Designing a minibinder against Halanaerobium HPr

The surface covered by the binder was a patch of helices and neighbouring loops on the phosphocarrier protein HPr from Halanaerobium. The binder, a helical protein of 88 residues, met it with its second and third helices.

Target sequence: MRVLEIKLENKSGLHARPASQFVSECQSFEAKIEVEKEGQTVNGKSIMSLMTLGASYGDSIKVKAEGKDEEIAVKKLKNLIKTFK

Starting binder: MDLLEEARREALRVLRRYDRDDDEELLLAVKFLIKFIDRMEGEDDEEFDEEFEIFSELFARGMPEGSREVFRRVARAVRDVYRRFRRQ

The predicted pose of the binder on its target:
């Protein structure tokens, strides 16, 4: 299992377009992807679950990947999050 | 007339047509469609259309099969409301 801890520094956090991009990227991995905010954990491959989490600007999140491609998943998801505007 | 209020009203009208206006999952998805429009207001029309389709399809794919067509009709109706307001 690999864990990425990152603070959301983009205006929209994980809402709207960033949420769509994040979920689409997560769905490309075999690993199980979970996103945690303040003790609440949701499926990173579910847009409904991710939007319910409500991760906003300034929130710190943990992205947990477990599977054969867990290291690649964490690296790519970190890079993706850093591109959000 | 308020774009977000009209979009919500139209979404609910579609749900009522399918007798699904008390379905909690569909109602929550409508809430997030409205939030998407709110966050995308003022963006380029072509970019909105592309991003809204991607966003709404992610919801549809995650729904039970019996809800997918209903939700797609709701999403289309909401998109049409947005398009009407952009012409004003």
């Amino acid at each position: 299992m690999r864990v990425l801890e990152i603070k959301l520094e983009n205006k929209s956090g994980l809402h709207a377009r960033p949420a769509s991009q994040f979920v689409s990227e997560c769905q490309s991995f075999e690993a199980k992807i979970e996103v945690e905010k303040e003790g609440q954990t949701v499926n990173g491959k579910s847009i409904m679950s991710l939007m319910t989490l409500g991760a906003s600007y300034g929130d710190s999140i943990k992205v947990k990947a477990e599977g054969k491609d867990e290291e690649i998943a964490v690296k790519k998801l970190k890079n993706l999050i850093k591109t959000f505007k | 007339m308020d774009l977000l209020e009209e979009a919500r009203r139209e979404a609910l009208r579609v749900l009522r047509r399918y007798d699904r206006d008390d379905d909690e999952e569909l109602l929550l998805a409508v809430k997030f469609l409205i939030k998407f429009i709110d966050r995308m207001e003022g963006e380029d029309d072509e970019e909105f259309d592309e991003e809204f389709e991607i966003f709404s399809e992610l919801f549809a794919r995650g729904m039970p099969e019996g809800s997918r067509e209903v939700f797609r009709r709701v999403a289309r109706a909401v998109r049409d409301v947005y398009r009407r307001f952009r012409r004003q």

The patch included a nonpolar stretch formed by target I47, M48 and M51, with target H15, A16 and the positively charged R17 nearby. Every structure and every verdict on binding here came from computation, with nothing measured. Each mutant was built on the best design so far, called the reference, which was initially the starting binder. Residues belong to the binder unless marked as the target's.

1. K35N/F36S reduced predicted binding. In helix 2, F36 had rested against target A16, while K35 only grazed target H15 and M51. The mutant could not be placed confidently on the target. Losing the aromatic ring may have mattered, but the two substitutions could not be separated.

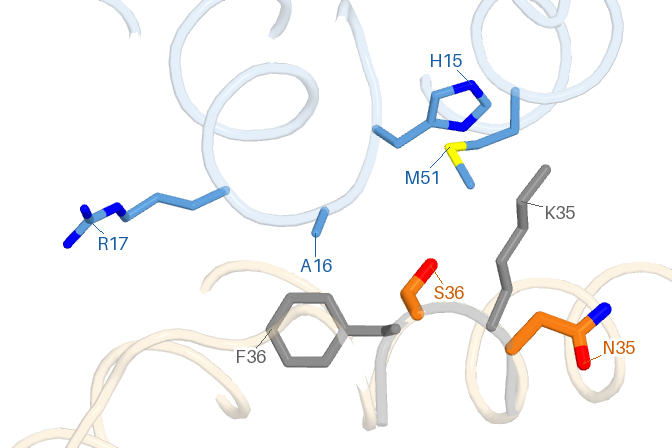
K35N/F36S near target H15, A16, R17 and M51, with old side chains in gray, new ones in orange and target residues in blue. Each close-up shows one of several predicted models, with close polar atoms joined by dashes; the text follows the consensus of the predictions, so the two can differ.

2. A29I/F36W fell far behind in the prediction, again without a reliable bound structure. A29 had lain at the edge of target M48, and F36 against target A16. Both replacements were bulkier, so crowding was a plausible cause, though it could not be assigned to either.

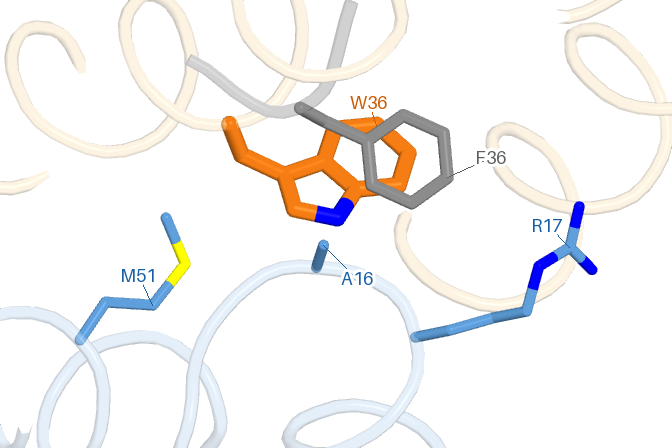
F36W beside target A16, R17 and M51.

3. With G62E, predicted affinity increased sharply. The glycine in helix 3 had made no lasting contact, whereas glutamate lay against target S46 and hydrogen-bonded to it and to the backbone of target I47. A carboxylate suits the hydroxyl and backbone amides found where a helix begins, which probably explained the gain. This mutant became the reference.

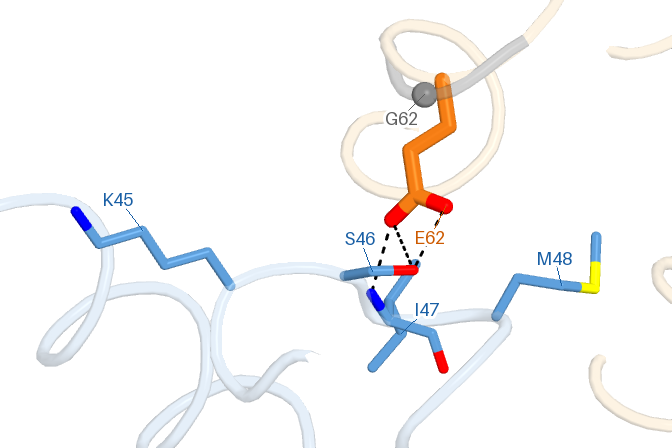
G62E with target K45, S46, I47 and M48.

4. L58T underperformed badly in silico. Leucine had reached from helix 3 to target S20, V23 and I47, and the shorter, more polar threonine kept only the last. E62 gained contacts with target I47 and M48, while R39 left target A16. The site appeared to need leucine's nonpolar reach.

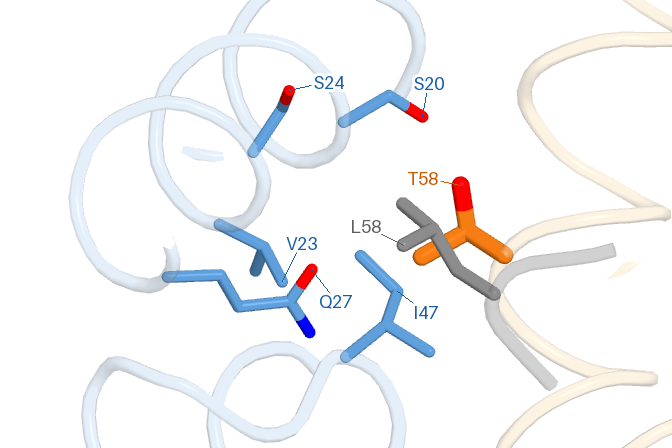
L58T facing target S20, V23, S24, Q27 and I47.

5. Predicted binding was greatly reduced by E47R/F55L, both in helix 3. E47 had formed a salt bridge with target R17, and arginine put a like charge there instead. F55 had covered target A16, I47 and M51, but leucine met only target I47. Either change could have been responsible.

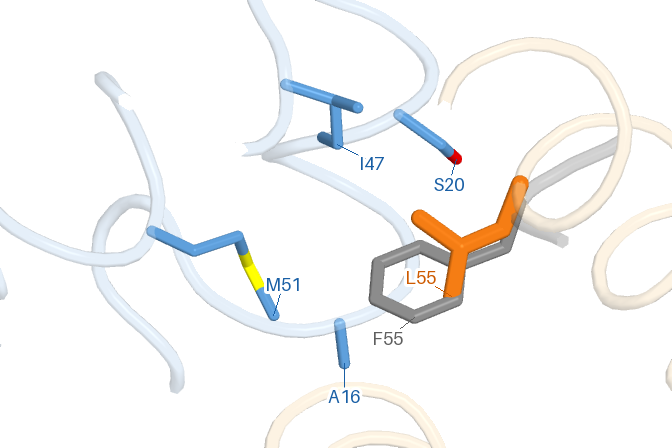
F55L among target A16, S20, I47 and M51.

6. F59S came out behind in the prediction. The ring on helix 3 had packed against target I47 and M48, which serine hardly reached. New backbone hydrogen bonds, from R39 to target S12 and from E62 to target M48, apparently did not make up for the lost nonpolar cover.

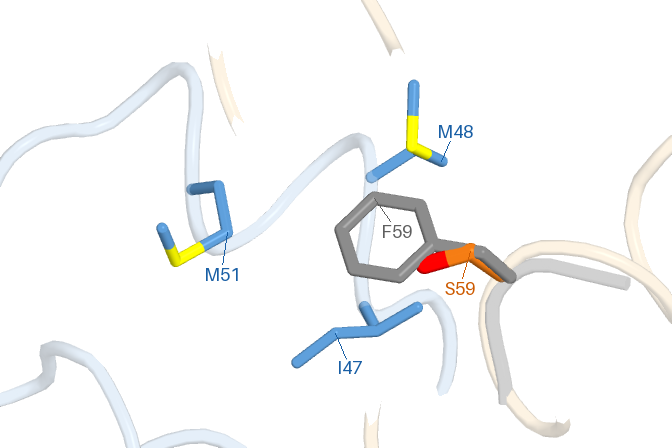
F59S next to target I47, M48 and M51.

7. F55L alone lowered predicted affinity steeply. Leucine again held target I47 but gave up target A16 and M51, and added packing elsewhere, including F59 against target M51, did not rescue it. This substitution was therefore enough to cause a loss like that of mutant 5, probably because leucine lacked the ring's breadth.

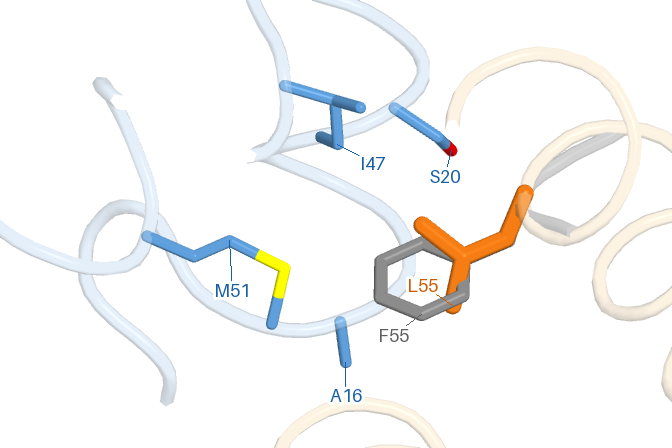
F55L with target A16, S20, I47 and M51.

8. F59I improved predicted binding. Isoleucine kept the ring's contacts with target I47 and M48, and both A29 and E62 now packed against target M48. Taken with the serine result, this suggested that the position needed nonpolar bulk, and that a more compact side chain let its neighbours settle closer. The reference now carried F59I/G62E.

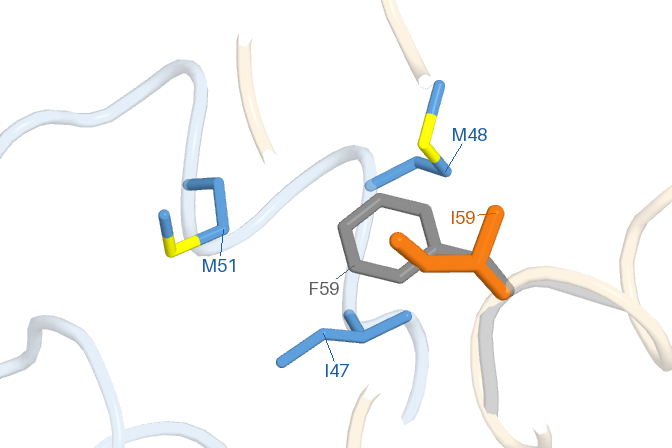
F59I against target I47, M48 and M51.

9. E47Q left predicted binding essentially unchanged, and the reference stood. The neutral amide gave up the salt bridge and only brushed target R17. That ion pair seemed to contribute little, perhaps because E51 also paired with the same arginine.

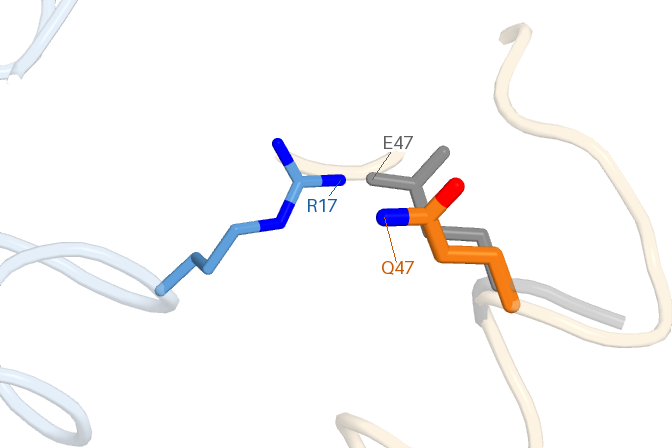
E47Q near target R17.

10. For E62K, predicted affinity decreased sharply. Glutamate had hydrogen-bonded to target S46 and the backbone of target I47 and M48, whereas the lysine mutant yielded no trustworthy complex. Lysine cannot accept those hydrogen bonds, and its charge probably suited the start of the target helix poorly.

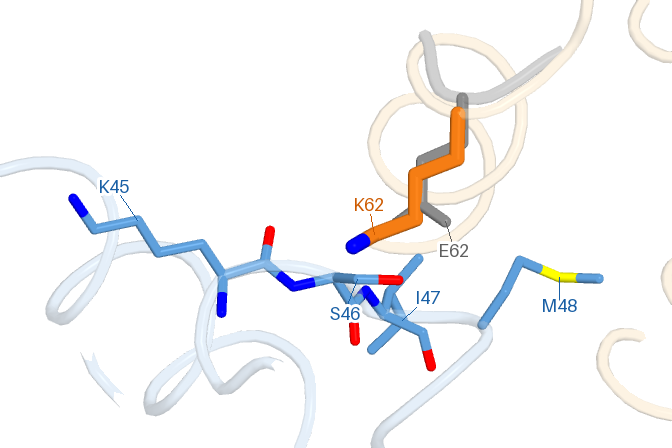
E62K, laid onto the earlier design's pose, with target K45, S46, I47 and M48.

11. F32V/F55M came out well behind in the prediction. In helix 2, valine preserved the contacts of F32 with target M48 and M51. At position 55, methionine kept target I47 but lost target M51, and E51 gained a hydrogen bond to target S20. The resemblance to F55L pointed toward position 55, although F32V may have contributed.

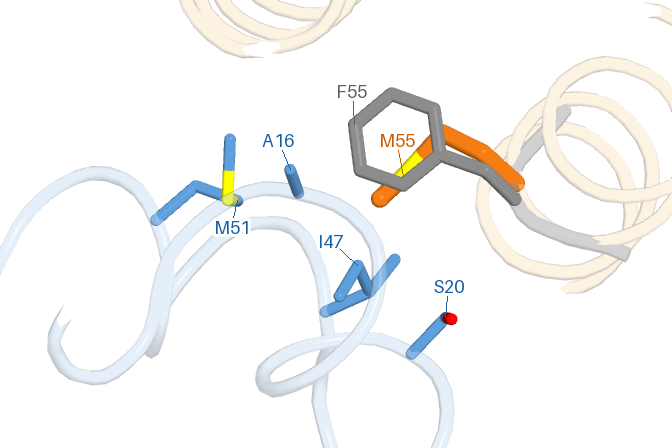
F55M beside target A16, S20, I47 and M51.

12. R39Q performed about as well as the reference in silico and was not kept. Glutamine in helix 2 still lay against target H15 and A16 and added a hydrogen bond to the latter's backbone. K35 and M40 gained contacts, but E51 lost its salt bridge with target R17, so gains and losses may have cancelled.

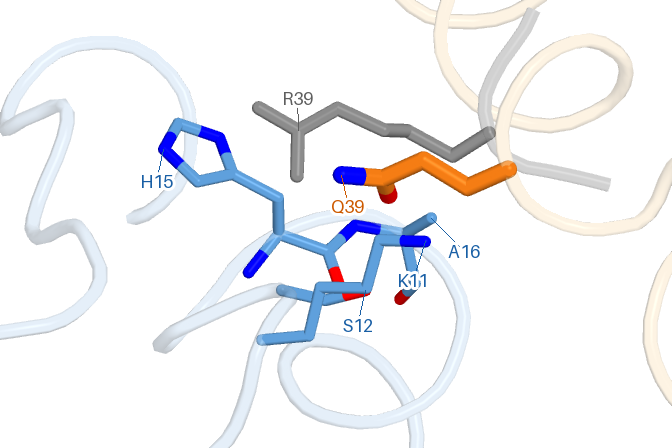
R39Q with target K11, S12, H15 and A16.

13. F36Y/F55W strongly reduced predicted binding. Tyrosine stayed on target A16, and tryptophan extended beyond target I47 and M51 to target A16, A19 and S20. R61 gained a hydrogen bond to target Q27, but A29, R39 and L58 lost their packing on target M48, A16 and V23, respectively. The larger side chains may have wedged the surfaces apart.

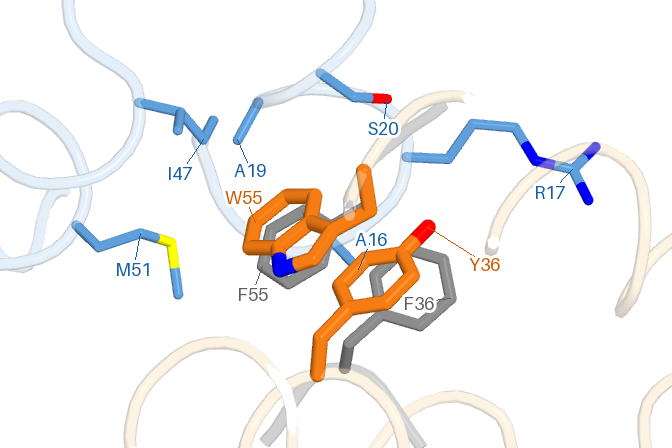
F36Y/F55W among target A16, R17, A19, S20, I47 and M51.

14. F36Y/F55V also underperformed by a wide margin in silico. Valine made no lasting contact where F55 had met target I47 and M51. Tyrosine now reached target M51 and hydrogen-bonded to target S20 and the backbone of target A16 and R17, while L28, R39 and E47 each lost a contact. The new polar bonds apparently could not replace the missing packing.

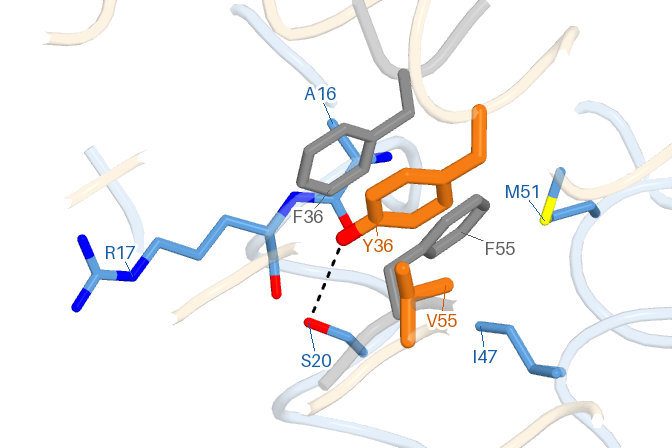
F36Y/F55V with target A16, R17, S20, I47 and M51.

15. Predicted affinity dropped heavily with F32D/E47S. Aspartate kept the contact with target M51 but lost target M48, as did L28 and A29, and serine no longer reached target R17. Since E47Q had been tolerated, placing a charge against the methionines was the likelier cause, though it was not tested alone.

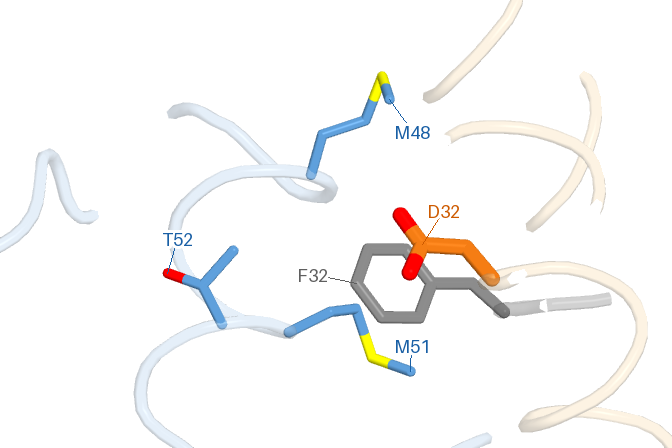
F32D facing target M48, M51 and T52.

16. E47R by itself made no real difference to predicted binding, so the reference stayed. The salt bridge with target R17 disappeared, and arginine made no persistent contact, presumably because it could turn toward solvent. This supported F55L as the main cause of the loss in mutant 5.

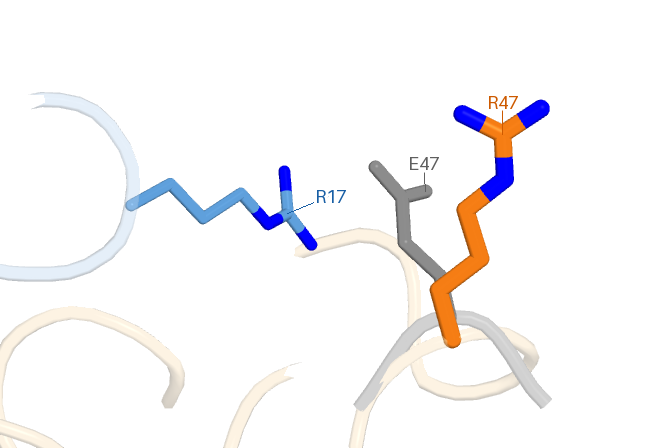
E47R near target R17.

17. F55T finished far behind in the prediction. Threonine lost target I47 and M51 and merely grazed target S20. L28 and A29 also left target M48, and R39 left target A16, despite new contacts from K35 and E51. The ring seemed to support the packing of helix 2 as well as its own.

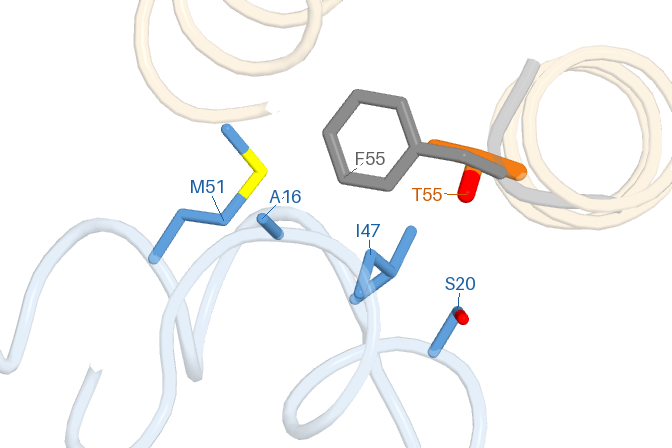
F55T with target A16, S20, I47 and M51.

18. M40Y/E51D outperformed the reference in silico and replaced it. In the loop after helix 2, tyrosine just reached target A16, where methionine had made no stable contact. Aspartate in helix 3 kept both the packing and the salt bridge with target R17. K35 gained packing on target M51 and E41 on target K11, while R39 traded its contact with target A16 for a backbone hydrogen bond to target S12. A small repositioning may have helped, but neither substitution could be credited alone.

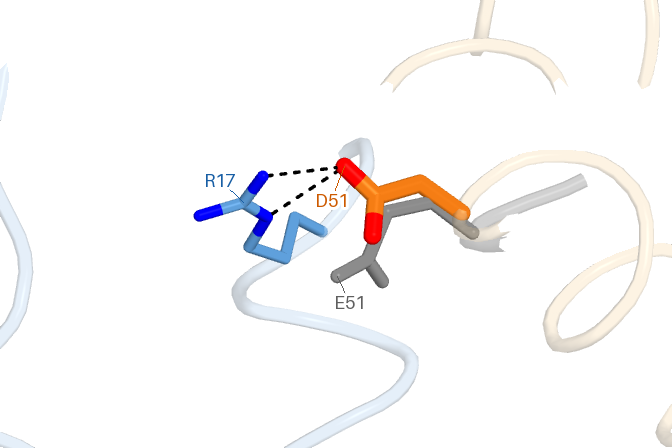
E51D beside target R17.

The best design overall carried M40Y/E51D/F59I/G62E. Its predicted binding was greatly improved over the start, and its interface was modelled with confidence.

Final binder: MDLLEEARREALRVLRRYDRDDDEELLLAVKFLIKFIDRYEGEDDEEFDEDFEIFSELIAREMPEGSREVFRRVARAVRDVYRRFRRQ

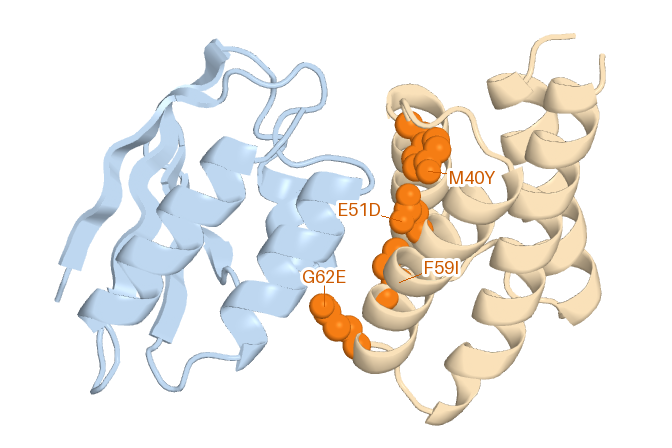
The whole final complex, with the target in pale blue, the binder in pale orange and the side chains that differ from the start as orange spheres.

The predictions favored a closely fitted nonpolar core over target I47, M48 and M51. That meant phenylalanine at 55, leucine at 58 reaching target S20 and V23, and compact isoleucine at 59. Helix 2 completed the cover with L28, A29, F32 and F36, although its substitutions at 29, 32 and 36 were only tested in pairs. Beside this core, the predictions strongly favored glutamate at 62, hydrogen-bonding to target S46 and the adjoining backbone. Aspartate at 51, paired with target R17, was favored in combination with tyrosine at 40, while positions 39 and 47 tolerated other polar side chains.

The changes to avoid, by the same predictions, were small polar residues at 55, 58 or 59, lysine at 62, and probably a charge at 32. No mutant that replaced F55 did well, whether the new side chain was smaller or larger.